# A nanobody against a bacterial OB domain-containing protein

The starting design was a 113-residue nanobody, set against a strand, a loop and a helix of a bacterial OB domain-containing protein.

Target: MKRNRISVGELNHHLGDSIFVEGLVYEIKDHGGILVIDLYDESGYVKAIIGPDSVYSHKTVGEIKKGFHIGVHGKVKTAPHSTFDVENENGNIEVDVEKMIIFGKKDKKMI

Starting design: QVQLQESGGGLVQPGGSLRLSCAASGTTRVLNTLGWYRQAPGKERELVASINRGGFLIYAESVEGRFTISRDNVKNTLYLQMNSLKPEDTAMYYCRDIDSDSWGQGTQVTVSS

This is the structural model for those sequences.
Amino acid sequence: MKRNRISVGELNHHLGDSIFVEGLVYEIKDHGGILVIDLYDESGYVKAIIGPDSVYSHKTVGEIKKGFHIGVHGKVKTAPHSTFDVENENGNIEVDVEKMIIFGKKDKKMI
Amino acid sequence: QVQLQESGGGLVQPGGSLRLSCAASGTTRVLNTLGWYRQAPGKERELVASINRGGFLIYAESVEGRFTISRDNVKNTLYLQMNSLKPEDTAMYYCRDIDSDSWGQGTQVTVSS
């Protein structure tokens, strides 16, 4: 059974919902055991958060790099501090990731 | 010094199932991130699935919904349940401890009618 994906730009309408979203990886940062993936599509940007782990496993999610096409299952939550950048409609939310699907490297000039 | 040993491969018909196991030894601690990789003849080795100590999952799209990775931290054992097997799943399957970059010797999975 296939599930309709939600675009990145629509995520701010799904606060509190569990969702599936696809996008391209713009950046991956490790903040003290919390992995932050900047995920985007043609409709916007969002931070996808992989929560704390007692080990360095987030660094070994190194199968994921900038330009990869991924999908995440997760819950849309309020971001912990202000990121109301005027350039990002999703600046007040984040996706708390529960599972990731790797579709591959999207270096085919996906538009 | 992590040593990994895969088992459970074999010959199976399309639509069949196999369960791979990977036993870790040579360490007294719970390993962090474990993964299954596969390599078909003439192709690059690719990630099939991984699971970290906390249960975070990654799947390749080609196997998502058909394969299930799991682990037993008490036994230091990694599993891959492979359902609805297809000929394109034919490959040598390797267990890897990602942090130490330790690899098992591999177990062959062949899906053929």

The binder's CDR2 and adjoining framework lay along the target strand, where L57, Y59 and E61 hydrogen-bonded, backbone to backbone, with target M100 and I102. Binder N52 and G54 met the loop at target S57 and D53. At the helix, binder T33 and I98 touched target T60, and binder R96 formed a salt bridge with target E63.

Numbering is sequential along each chain, and every change is in the binder. All structures and binding outcomes were computed, and none was measured in the laboratory.

## CDR1 and CDR2 along the strand and loop

Round 1 combined N32Y and Y59S. N32 had only grazed target V55, Y56 and S57, while Y59 had packed against target K99. Versus the starting design, the pair was predicted to bind about equally well and was not kept. Y32 gained packing on target Y56, and S59 lost the side-chain contact but retained its backbone bonds, so gain and loss may have cancelled.

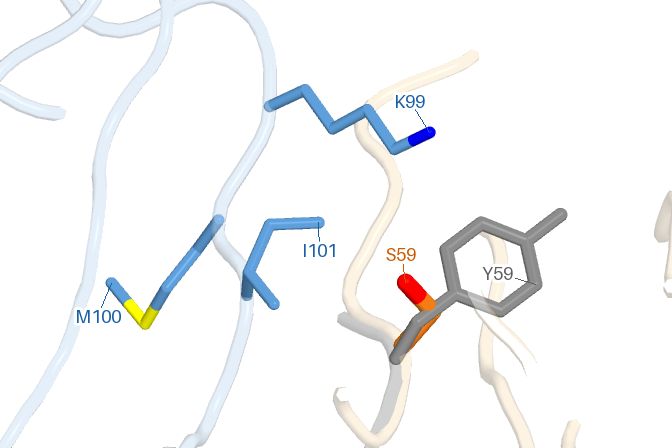
Y59S beside target K99, M100 and I101, with the old side chain gray, the new one orange and the target blue. Here and below, any dashes link polar atoms that lie close in one sampled model; the description keeps to bonds found in a majority of the models.

Round 2 made F56W and L57Y. F56 had rested on target I50, V97 and M100, and L57 on target K99. The changes greatly weakened predicted binding, leaving no reliable pose. Either larger side chain might have crowded the strand.

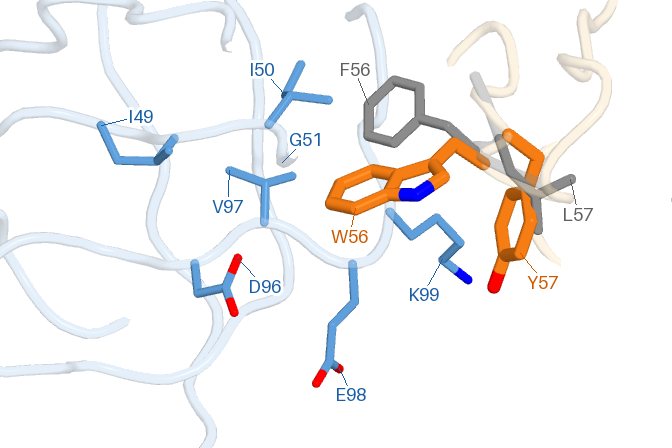
F56W and L57Y laid onto the earlier pose, near target I50, V97, E98 and K99.

Round 3 made N52S, replacing an asparagine that had hydrogen-bonded to target S57. By the model's reckoning, the variant was a stronger binder, and it became the best design so far. S52 bonded to the backbone of target S54 and packed on target Y56. Binder G54 and T33 gained bonds to the backbone of target S54 and S57, respectively, suggesting that the shorter side chain let the loops settle together.

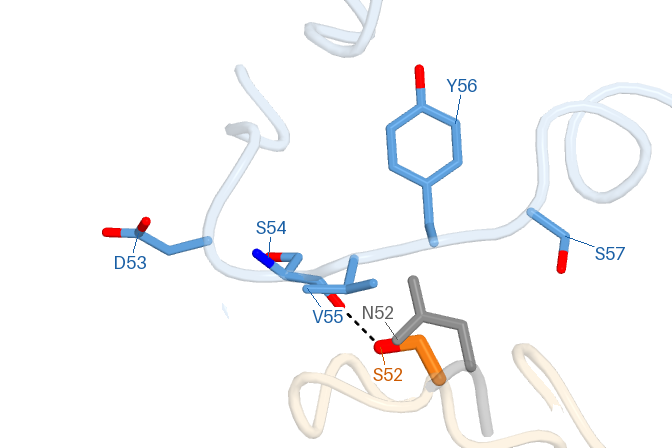
N52S beside the target loop from D53 to S57.

Round 4 tried F56Y and L57N. F56 had been packing on target I50, V97, E98 and M100, with L57 against target K99. Versus the best design so far, the pair was predicted to bind far worse, and no dependable pose emerged. Both changes added polar groups, which are costly to bury without partners, but their effects could not be separated.

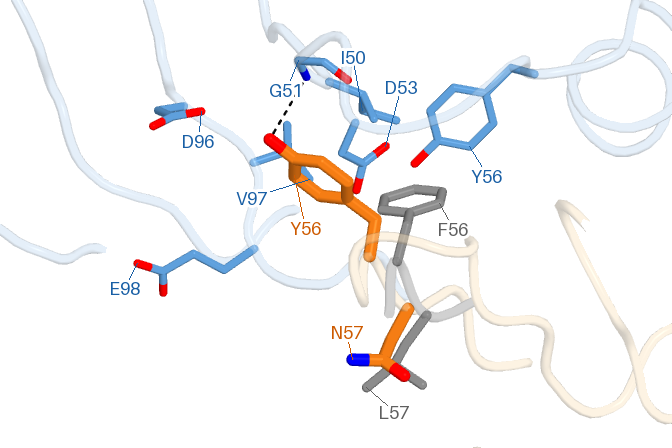
F56Y and L57N near target I50, V97 and E98.

Round 5 paired N32F with R53K. Both original residues had touched target V55, and N32 also target S57. The pair sharply weakened predicted binding. With no trustworthy pose, contacts could explain neither change's role.

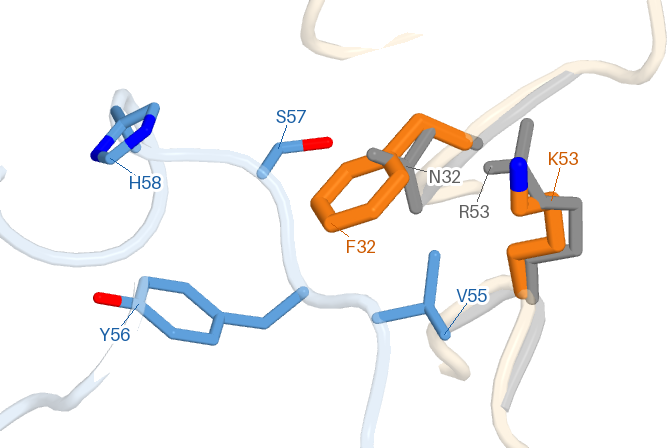
N32F and R53K laid onto the earlier pose, beside target V55 through H58.

## CDR3 and CDR2 across the helix, loop and strand

Round 6 made D99Y in CDR3, where the aspartate had hydrogen-bonded to target S57 and, through a backbone bond, to target K59. By the model's reckoning, the variant was a much weaker binder, with an uncertain pose. A bulky, neutral ring probably could not replace the small carboxylate.

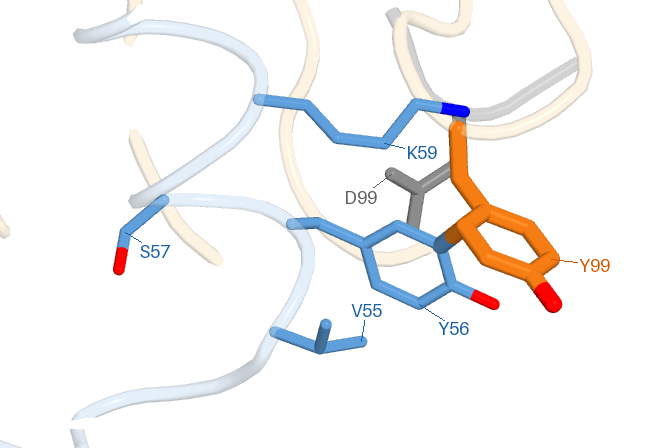
D99Y near target V55, Y56, S57 and K59.

Round 7 tested F56W alone, at the largely hydrophobic patch of target I50, V97, E98 and M100. Versus the best design so far, it was predicted to bind far worse and could not be placed reliably. Tryptophan was thus sufficient for a large loss, perhaps because the patch fitted a phenyl ring too closely to accept more.

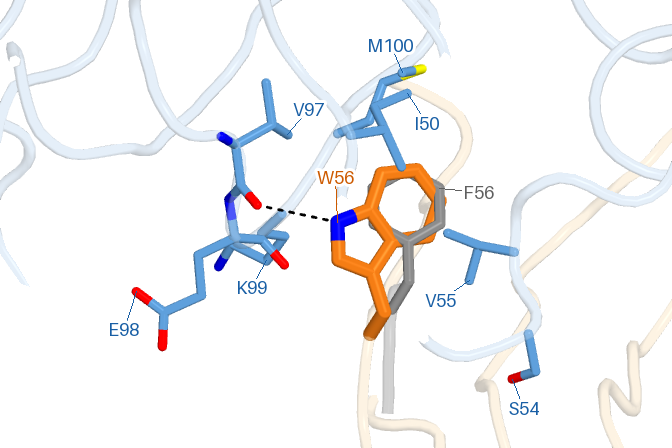
F56W among target I50, V97, E98, K99 and M100.

Round 8 made D99N, again altering the partner of target S57 and K59. The change greatly weakened predicted binding and left the pose unresolved. Asparagine is almost the size of aspartate, so bulk could not explain both substitutions. The negative charge, near a target lysine, was the likelier requirement.

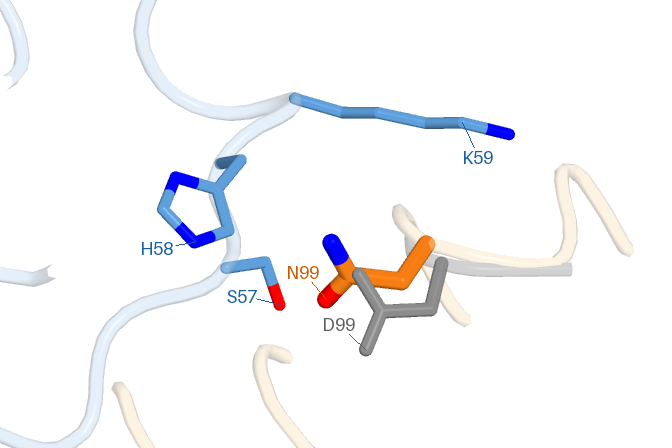
D99N laid onto the earlier pose, beside target S57, H58 and K59.

Round 9 made S52D, replacing the serine that contacted target S54 and Y56. By the model's reckoning, the variant was a weaker binder. D52 bonded to target S54 and the backbone of target V55, but the bonds that binder T33 and G54 had gained in round 3 disappeared. Like asparagine, aspartate seemed too large for the closer fit.

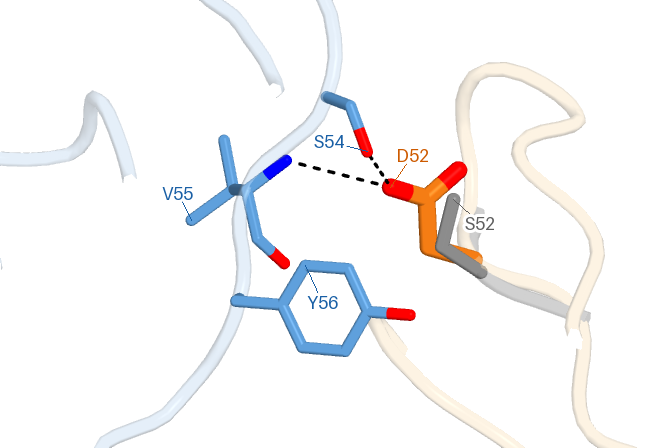
S52D beside target S54, V55 and Y56.

Round 10 made I58K, where isoleucine had packed on target I102. Versus the best design so far, it was predicted to bind far worse, without a credible pose. Putting a charge into a contact between hydrophobic side chains was a plausible cause.

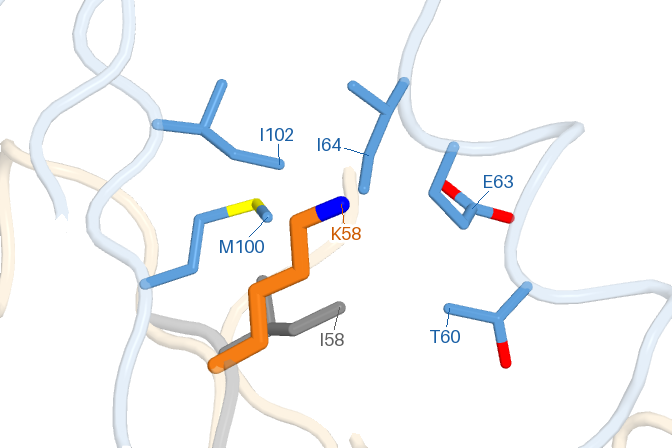
I58K laid onto the earlier pose, near target I64, M100 and I102.

Round 11 combined Y59V and D99I. Y59 had packed on target K99 and I101, and D99 had bonded to target S57 and K59. The pair greatly weakened predicted binding. V59 retained only the backbone bonds, and I99 scarcely reached the target. This agreed with a need for aspartate, although valine may have contributed.

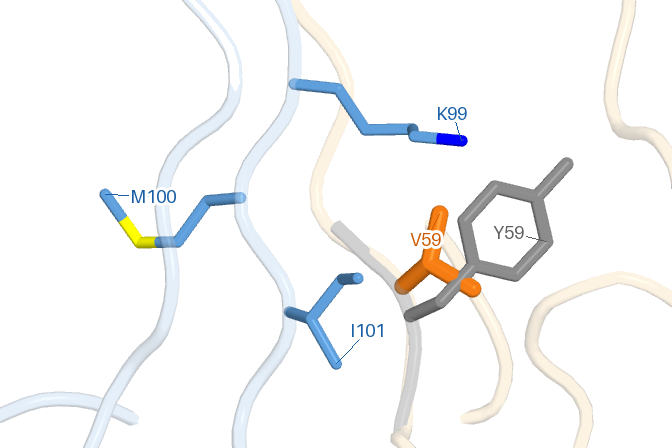
Y59V beside target K99, M100 and I101.

## The target loop and its flanking surfaces

Round 12 paired N32D with the reversion S52N. N32 had packed on target V55 and S57, while S52 had contacted target S54 and Y56. By the model's reckoning, the variant was a weaker binder. D32 rested on target Y56, N52 only brushed the loop, and binder T33 and G54 again lost their loop bonds. This fitted a preference for serine, though the effect of D32 was not isolated.

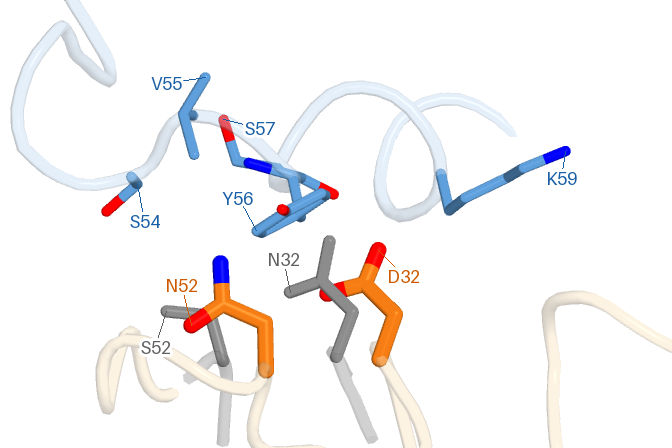
S52N and N32D beside target S54 through S57 and K59.

Round 13 made Y59F, removing the hydroxyl from the ring that lay on target K99 and I101. Versus the best design so far, it was predicted to bind worse. F59 kept its backbone bonds and the contact with target K99, but lost target I101, and bonds made by binder T33, G54 and D99 vanished. The contacts did not explain such distant effects, especially as serine had been tolerated here alongside N32Y.

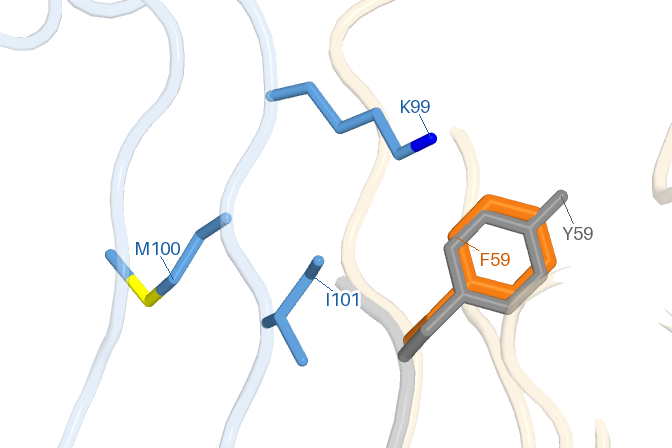
Y59F beside target K99, M100 and I101.

Round 14 made R53W, where arginine had leaned on target V55. The change weakened predicted binding. W53 still packed on that valine, but binder T33 and G54 lost their bonds to the loop. The rigid ring may have shifted its neighbors.

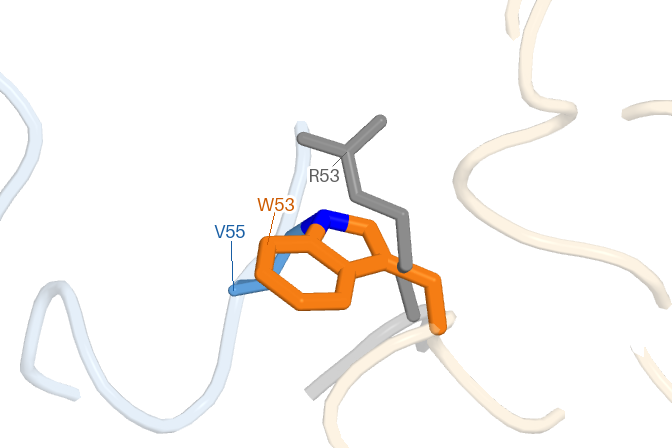
R53W beside target V55.

Round 15 combined G54Y and L57R. G54 had bonded to the backbone of target S54, while L57 had bonded to that of target E98 and M100 and packed on target K99. By the model's reckoning, the variant was a far weaker binder, with no settled pose. Tyrosine may have crowded the turn, or arginine may have repelled the lysine.

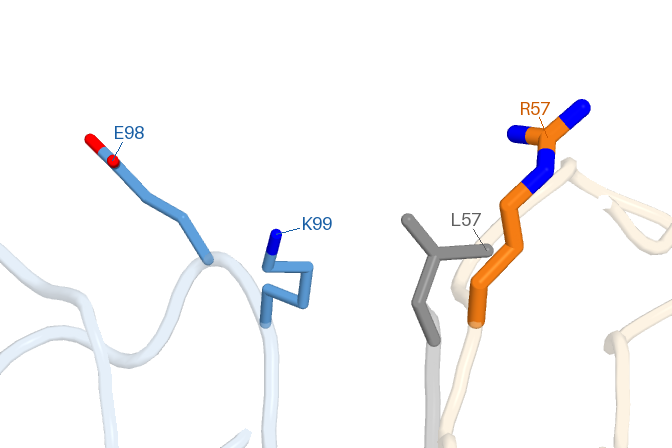
L57R beside target E98 and K99.

Round 16 made R29K and I98Y. R29 had no consistent contact with the target, and I98 had packed on target K59. Versus the best design so far, the pair was predicted to bind far better and was kept. K29 still had no lasting contact. Y98 spread across target S57, K59, T60 and E63, adding a backbone hydrogen bond to K59 and a hydrogen bond to E63. A broad ring with a polar tip plausibly suited this helix, although neither change was tested alone.

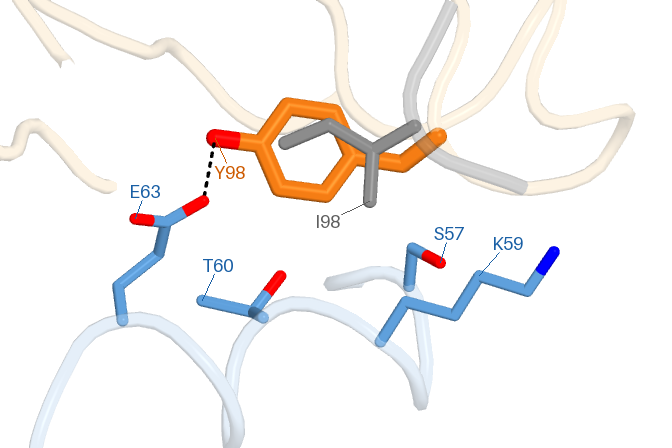
I98Y beside target S57, K59, T60 and E63.

## The interface as a whole

The best design overall carried R29K, N52S and I98Y. It had a confidently modelled interface and was predicted to bind far better than the start.

Final design: QVQLQESGGGLVQPGGSLRLSCAASGTTKVLNTLGWYRQAPGKERELVASISRGGFLIYAESVEGRFTISRDNVKNTLYLQMNSLKPEDTAMYYCRDYDSDSWGQGTQVTVSS

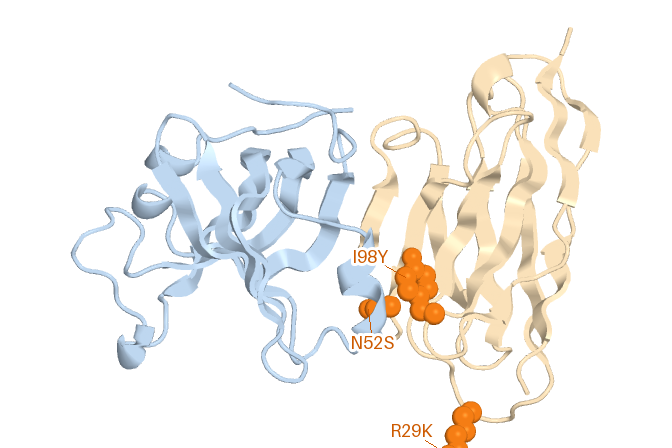
The final complex, with the target pale blue, the binder pale orange and the changed side chains as orange spheres.

Along the target strand, the predictions favored backbone pairing through binder L57, Y59 and E61, supported by phenylalanine at 56, a hydrophobic side chain at 58 and tyrosine over phenylalanine at 59. At the target loop, they favored a small serine at binder position 52, with R53 and G54 retained and aspartate at 99. At the helix, they favored the design with tyrosine at 98, which joined binder Y37 and R96 in engaging target E63. Binder R96 and E64 kept their salt bridges, to target E63 and K99 respectively, though neither was varied.

The predictions argued against tryptophan at binder positions 53 or 56, a longer polar side chain at 52, lysine at 58 and removal of the charge at 99.